# Nanobody mutations against a bacterial SCP orthologue domain-containing protein

The target is a bacterial SCP orthologue domain-containing protein.

Target sequence: MRDQEVLEEVKSTLALLTAKAPGRAIEVRVPPYAAVQCGDGPTHTRGTPANVIEMNAPTWLALAKGEINWADALINGDIIASGVRADLSEYLPLRIQS

Starting nanobody, numbered sequentially along the chain: QVQLVESGGGSVQAGGSLRLSCAASGSKFDGDVWGWYRQAPGKQRELVAAISDNMMTAYADFVKGRFTISRDNAKNTVYLQMNSLKPEDTAVYYCKAEWDNHGEYEEDDYYWGQGTQVTVSS

The predicted pose of the binder on its target:
């Protein structure tokens, strides 16, 4: 798969996440492709974000599509989550209809 | 500057249908994601449906196949077809559009419409 195809899928699924969970309380990173902010709460304005979630593209895409669940991915070490509000479980899966 | 204008709201009996439209005007806007949201009196605004630039869609659980979001990029317009309407669908419906400011780091761009009232009577 070309990196451009993965980039487009990651960007589109992250955009659907921001529509479902509006706000800027949590930074979600899927390196090397993209990052977004989502979730209601205190807005990160400067420095290190208070709530950060990081994972690779296969993990993110599997979560978004509901192929794996949040709790298992976190326990397996597939997600790095830092901060009290770094939790996407209430927004997943995205219920995508492509 | 982008302006979003909703239309198509109104009053309908339970079981009826409405089609909401949201047109973007002003600057060229290809929006990374469009969404329809609703807010009933005394409740928080909630997502109804979203559509991405590659036509991926997502729906709230309460939609249960009754609503369909679509977009017409030639007209910079997003639609919400609402079928089998129920009294609990009564709310103000808002359109939101967002784009990614690639490389331009000063601000994130969200645009909200002013809302259109949908009233479903039993």
């Amino acid at each position: 798969m070309r990196d451009q195809e993965v980039l487009e899928e990651v960007k589109s699924t992250l955009a659907l996440l921001t529509a479902k969970a509006p706000g800027r309380a949590i930074e979600v990173r899927v390196p090397p492709y993209a990052a977004v902010q989502c979730g209601d709460g205190p807005t990160h304005t400067r420095g290190t974000p208070a709530n950060v979630i990081e994972m690779n593209a296969p993990t993110w895409l599997a979560l978004a599509k509901g192929e794996i669940n949040w709790a298992d991915a976190l326990i397996n070490g597939d997600i790095i989550a830092s901060g009290v509000r770094a939790d996407l479980s209430e927004y997943l899966p995205l219920r995508i209809q492509s | 500057q982008v302006q979003l204008v909703e239309s198509g709201g109104g009053s309908v009996q339970a079981g009826g249908s409405l089609r909401l439209s949201c047109a973007a005007s002003g600057s060229k806007f290809d929006g990374d994601v469009w969404g329809w949201y609703r807010q009933a009196p005394g409740k928080q605004r909630e997502l109804v449906a979203a559509i991405s630039d590659n036509m991926m869609t997502a729906y709230a659980d309460f939609v249960k196949g009754r609503f369909t979001i679509s977009r017409d990029n030639a007209k910079n317009t997003v639609y919400l077809q609402m079928n089998s309407l129920k009294p609990e669908d009564t709310a103000v419906y808002y359109c939101k559009a967002e784009w990614d400011n690639h490389g331009e780091y000063e601000e994130d761009d969200y645009y909200w419409g002013q809302g259109t009232q949908v009233t479903v009577s039993s």

All structures and outcomes here are computed, and none has been confirmed by experiment.

## CDR2 and CDR3

How does S52D/Y110L change affinity for the target, compared with the starting design, our first incumbent?

Prediction: It probably lowers it, so the incumbent stays. Binder S52, in CDR2, rests against S12 of a target helix, while Y110, in CDR3, makes no lasting contact. The variant cannot be placed reliably on the target. Aspartate may put a charge where it is poorly accommodated, but either mutation could be responsible.

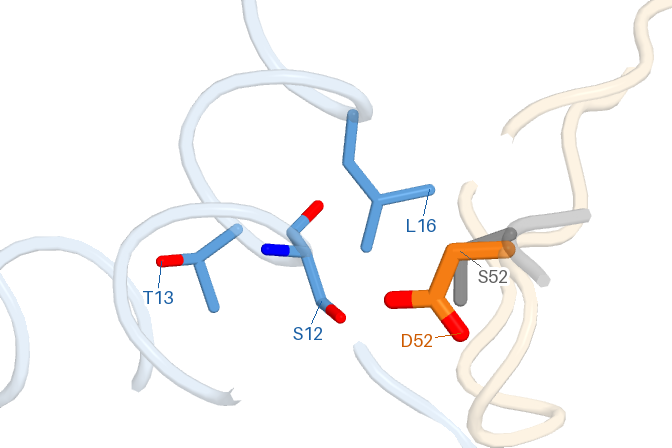
S52D near target S12, T13 and L16, with the old side chain in gray, the new one in orange and target residues in blue. In every panel, a dashed line is a polar contact in that particular model; only those that persist from model to model count as bonds in the text.

Where does the E98K variant stand relative to the incumbent in binding the target?

Prediction: Behind it. Binder E98, in CDR3, hydrogen bonds to T18 on the target helix, and the lysine variant has no dependable bound structure. Lysine reverses the charge and cannot accept a hydrogen bond, so it plausibly loses this link. E98 is kept.

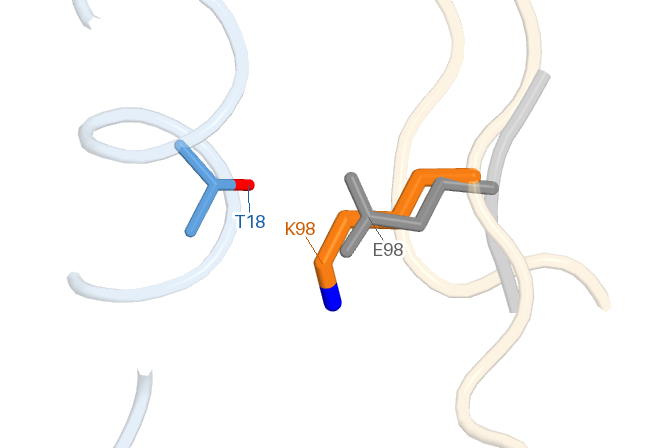
E98K beside target T18.

How does the E107N variant fare against the target?

Prediction: About as well as the incumbent. Binder E107, in CDR3, has no persistent target contact, so removing its charge may cost little. The variant's placement is uncertain, which leaves any asparagine contacts unknown, and the mutation is not carried forward.

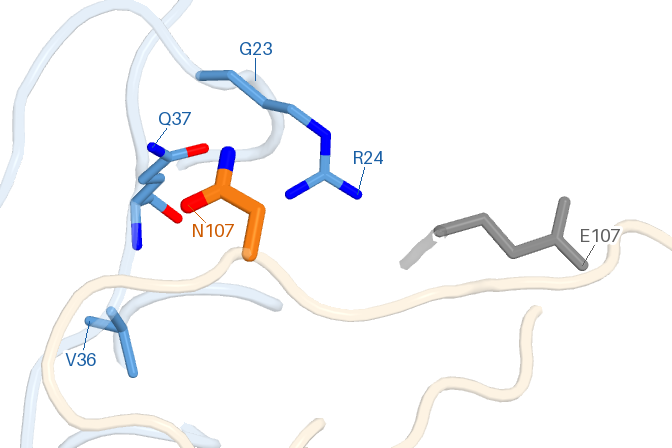
E107N laid onto the earlier design's pose, near target R24, V36 and Q37.

## CDR2 between the target's helix and C-terminal loop

Is the T57S variant worth synthesizing if the goal is tighter binding?

Prediction: Yes, it likely is, and it becomes the incumbent. Binder T57 forms a backbone-to-backbone hydrogen bond with target Q97, and its side chain also bonds to the Q97 backbone. Serine keeps only the first of these, but binder Y59 gains a backbone bond with target R95. Removing threonine's methyl group may let the two backbones pair over a longer stretch.

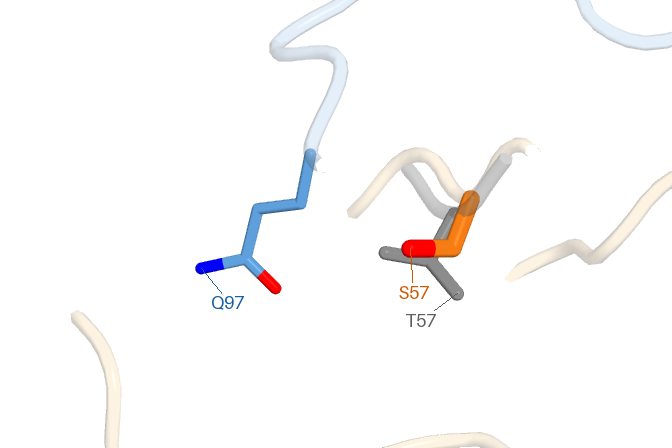
T57S beside target Q97.

What does A50T do to affinity for the target?

Prediction: It probably lowers it sharply, and A50 stays. This CDR2 alanine only grazes L16 and A19 on the target helix. With threonine, no convincing complex emerges. Light contact need not mean spare room: a branched, polar side chain may fit badly against these two nonpolar residues.

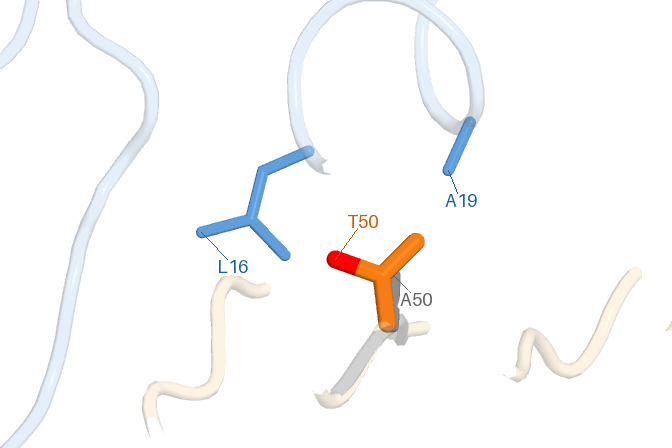
A50T laid onto the earlier design's pose, facing target L16 and A19.

Where does I51L/S57T stand relative to the incumbent?

Prediction: Behind it, so neither mutation is kept. Binder I51, in CDR2, makes only glancing contact with target L16, and S57 pairs its backbone with target Q97. The variant's bound arrangement is unresolved. Restoring threonine undoes the earlier gain and could explain the decline alone, so little can be concluded about leucine at 51.

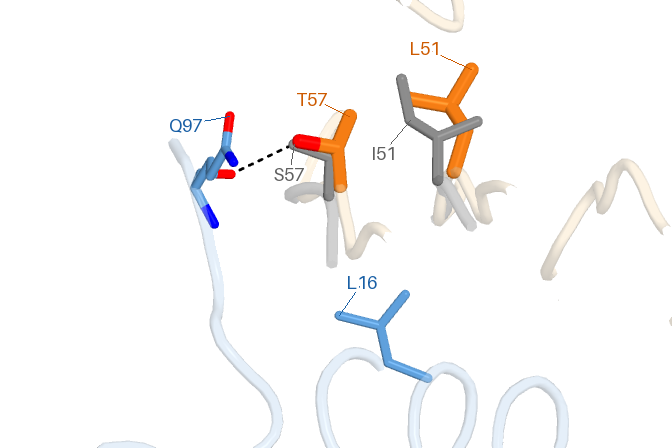
I51L/S57T with target L16 and Q97.

How does the D53V variant compare with the incumbent?

Prediction: It fares about equally. Binder D53, in CDR2, just brushes target S12, and valine makes no consistent contact. Exchanging a charged side chain for a hydrophobic one with so little effect suggests that this position contributes little to the interface. D53 remains.

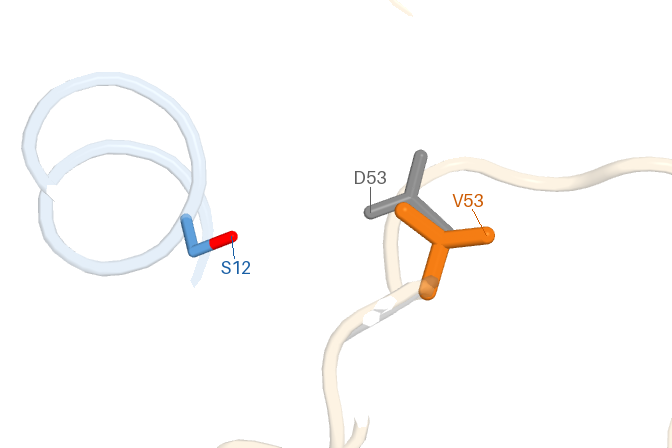
D53V near target S12.

Is M56N/S57T worth making for tighter binding?

Prediction: No, it probably binds much more weakly. In the incumbent, binder M56 lies against target E9, T13, L16 and I96, bridging the helix and the C-terminal loop, while S57 bonds to the target Q97 backbone. The variant has no trustworthy placement. Short, polar asparagine seems a poor substitute for methionine's long nonpolar chain, although the return to T57 probably shares the blame. Both mutations are dropped.

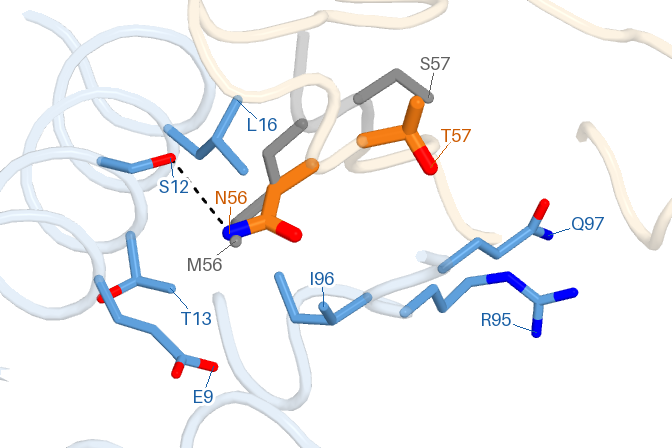
M56N/S57T among target E9, T13, L16, I96 and Q97.

## The surface around target L16

How does A50L change affinity for the target?

Prediction: It probably lowers it. Alanine's light contact with target L16 and A19 gives way to a complex that cannot be modelled with confidence. Leucine suits these neighbors chemically, so a shortage of space is the likelier problem. Size is not the whole explanation, since the smaller threonine does worse, but both results favor keeping A50.

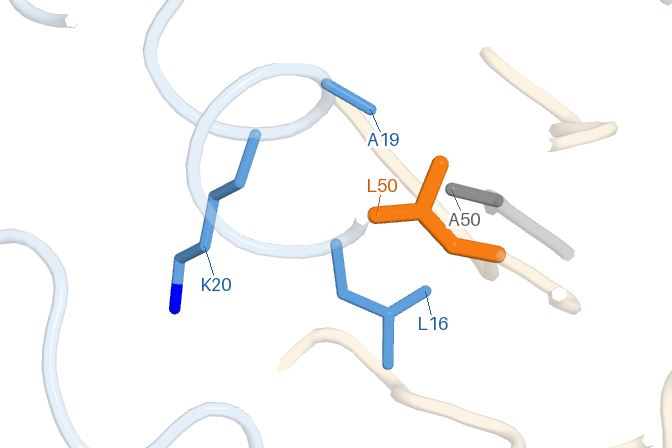
A50L facing target L16, A19 and K20.

Where does the A58L variant stand in binding the target?

Prediction: Ahead of the incumbent, which it replaces. Binder A58, in CDR2, contacts target L16 on the helix and L94 on the loop. Leucine keeps both partners and probably fills the nonpolar space between them more completely.

Nearby, binder S52 now packs against target L16, while binder M56 loses target T13 and binder Y59 loses its backbone bond to target R95. That bond is apparently dispensable in a design that now carries T57S/A58L.

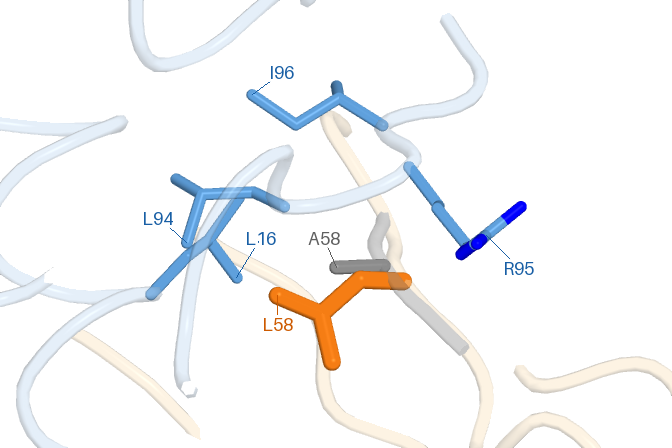
A58L with target L16, L94, R95 and I96.

How does the L58Y variant fare against the target?

Prediction: Far worse than the incumbent. Binder L58 nestles against target L16 and L94, whereas the tyrosine variant finds no reliable position on the target. A site that accepts leucine may still be too tight for a rigid aromatic ring tipped with a hydroxyl. L58 is retained.

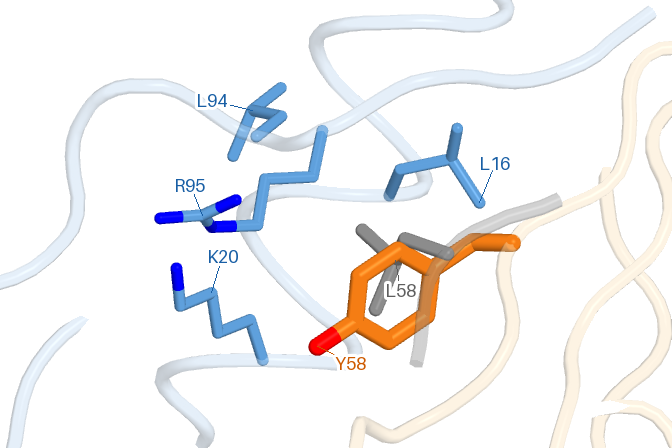
L58Y near target L16, K20, L94 and R95.

Would S52Y/E106Q be worth synthesizing for tighter binding?

Prediction: No, it probably binds far more weakly, and the incumbent stands. Binder S52 sits against target L16, and E106, in CDR3, lightly touches target R24. The variant's contacts cannot be established. Tyrosine may crowd the helix, and glutamine may forfeit some attraction to the arginine, but their effects cannot be separated here.

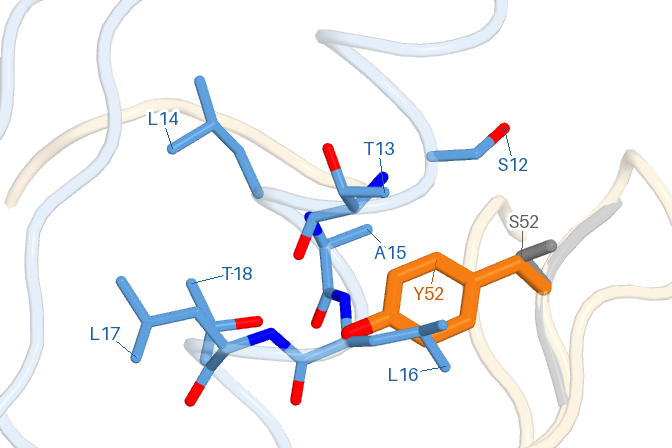
S52Y laid onto the earlier design's pose, along the target helix at S12, A15 and L16.

What does S52R do to affinity?

Prediction: It probably lowers it greatly, so S52 stays. Serine contacts target L16, but with arginine no credible bound structure appears. This time position 52 changes alone, so the loss belongs to it. Together with the aspartate and tyrosine variants, the result suggests a close approach to the helix that tolerates little bulk or charge.

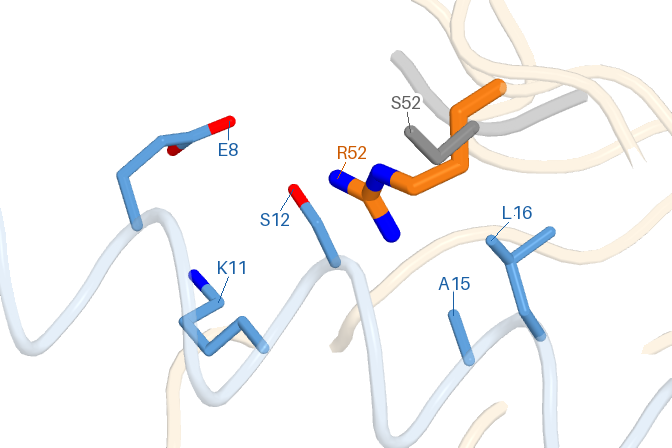
S52R near target E8, K11, S12, A15 and L16.

Where does the L58R variant stand relative to the incumbent?

Prediction: Far behind, and L58 is again kept. Leucine's packing against target L16 and L94 is replaced by an uncertain arrangement. Arginine would bring a long, charged side chain into a nonpolar site, with the positive target residues K20 and R95 nearby. Of alanine, leucine, tyrosine and arginine, the medium-sized aliphatic residue appears to fit best.

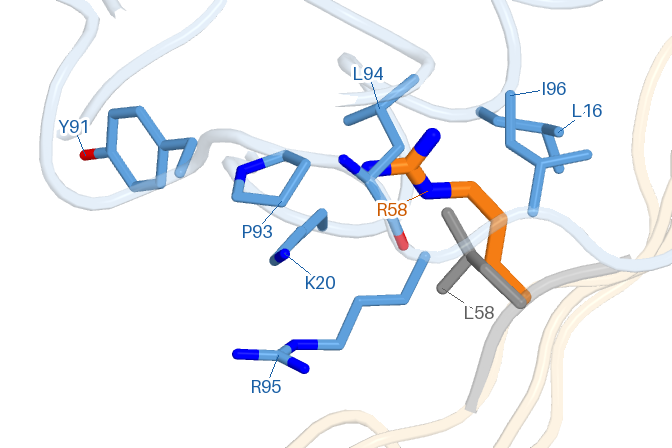
L58R laid onto the earlier design's pose, near target L16, K20, L94 and R95.

## The CDR2 turn and the CDR3 loop

How does N54S/Y105F fare against the target?

Prediction: About equally with the incumbent. Binder N54, in CDR2, hydrogen bonds to target S12, and serine preserves that bond. At CDR3 position 105, neither tyrosine nor phenylalanine holds a contact with the target. Both mutations leave their local interactions much as they were, which fits the outcome, and neither is adopted.

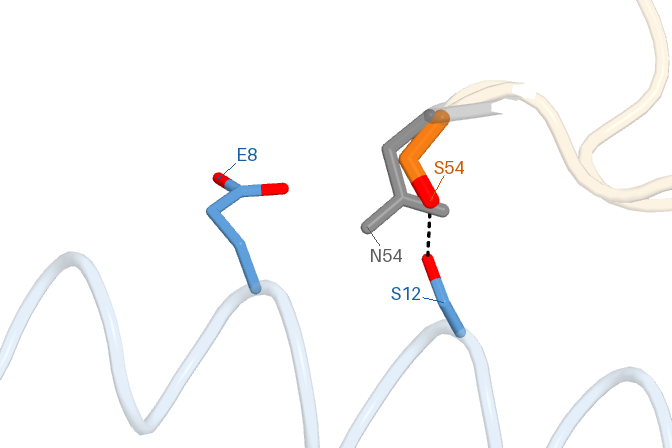
N54S beside target E8 and S12.

Is M56L worth making if tighter binding is the goal?

Prediction: Probably not, since binding looks unchanged. In this incumbent, binder M56 packs against target I96. Leucine keeps that contact and also reaches target S98, with no evident benefit. Either nonpolar side chain seems able to cover I96, and M56 stays.

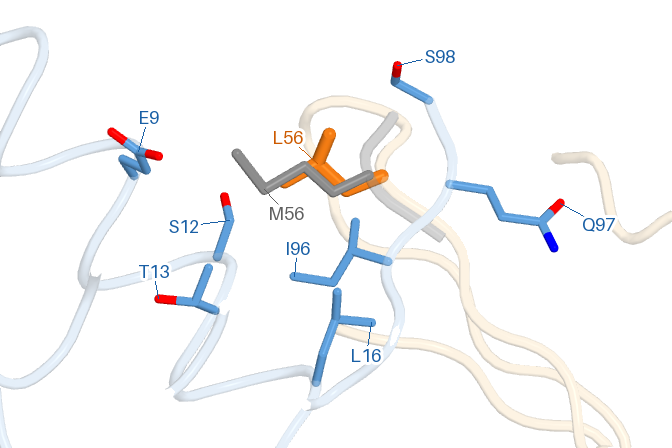
M56L near target I96, Q97 and S98.

How does S52A/E107N change affinity for the target?

Prediction: It probably raises it, and the variant becomes the incumbent. Binder S52 contacts target L16, while alanine packs against both S12 and L16, consistent with a small nonpolar residue suiting this spot.

In CDR3, E107 only skims target R24. N107 hydrogen bonds to R24 through its own backbone, packs against target V36 and bonds to the backbone of target Q37. Binder Y105 also engages, hydrogen bonding to target E27 and packing against E27 and Q37. Losing a negative charge may help this acidic loop settle onto the target's strands.

Neither mutation can take the credit alone. S52A is never tested separately, and E107N by itself makes no clear difference in the starting design.

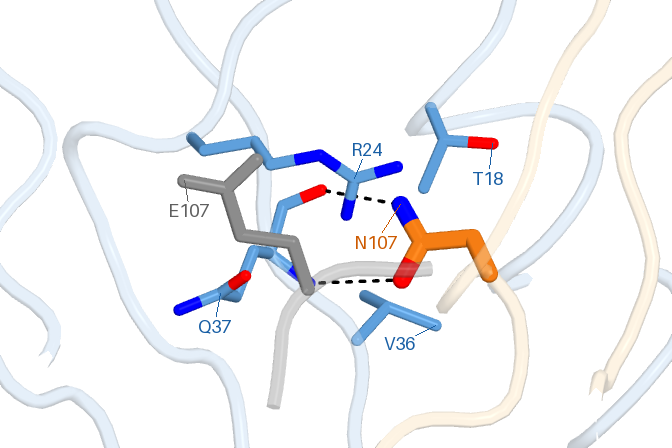
E107N with the old binder laid onto the new pose, near target T18, R24, V36 and Q37.

## What the target wants from a binder

The best design overall carries S52A/T57S/A58L/E107N. It is predicted to bind far better than the starting nanobody, with moderate confidence in its modelled interface.

Final sequence: QVQLVESGGGSVQAGGSLRLSCAASGSKFDGDVWGWYRQAPGKQRELVAAIADNMMSLYADFVKGRFTISRDNAKNTVYLQMNSLKPEDTAVYYCKAEWDNHGEYENDDYYWGQGTQVTVSS

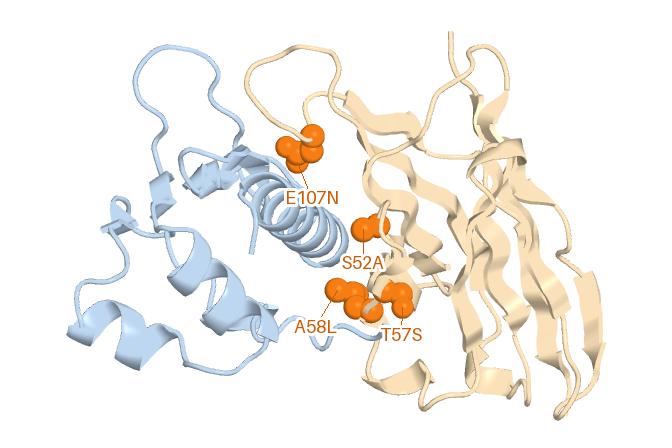
The final complex, with the target in pale blue, the binder in pale orange and the side chains that differ from the start as orange spheres.

The predictions favor a close, largely nonpolar fit around target L16. Binder position 58 does best with leucine, which contacts target L16 and L94, while positions 50 and 52 favor small residues, both alanine in the best design. Methionine or leucine at 56 covers target I96, and serine is preferred to threonine at 57, where the backbone pairs with target Q97.

Polar contacts flank this core. The predictions favor keeping binder E98 for its hydrogen bond to target T18, and accept asparagine or serine at 54 for the bond to target S12. Binder V33, Y37 and L47 also hold the helix at A15, A19 and K20, and Y59 lies against target Q97, though none of these is varied.

CDR3 supplies a second patch in the final model. Binder Y105 and N107 engage target E27, V36 and Q37, and N107 and Y110 contact target R24. Binder E106 forms a salt bridge with target K11 and a backbone bond with target A35. Binder E104 sits close to the like charge of target E27, a possible liability that remains untested.

The predictions argue against bulk or charge at binder position 52, threonine or leucine at 50, tyrosine or arginine at 58, and lysine at 98. With less certainty, they also disfavor a short polar residue at 56.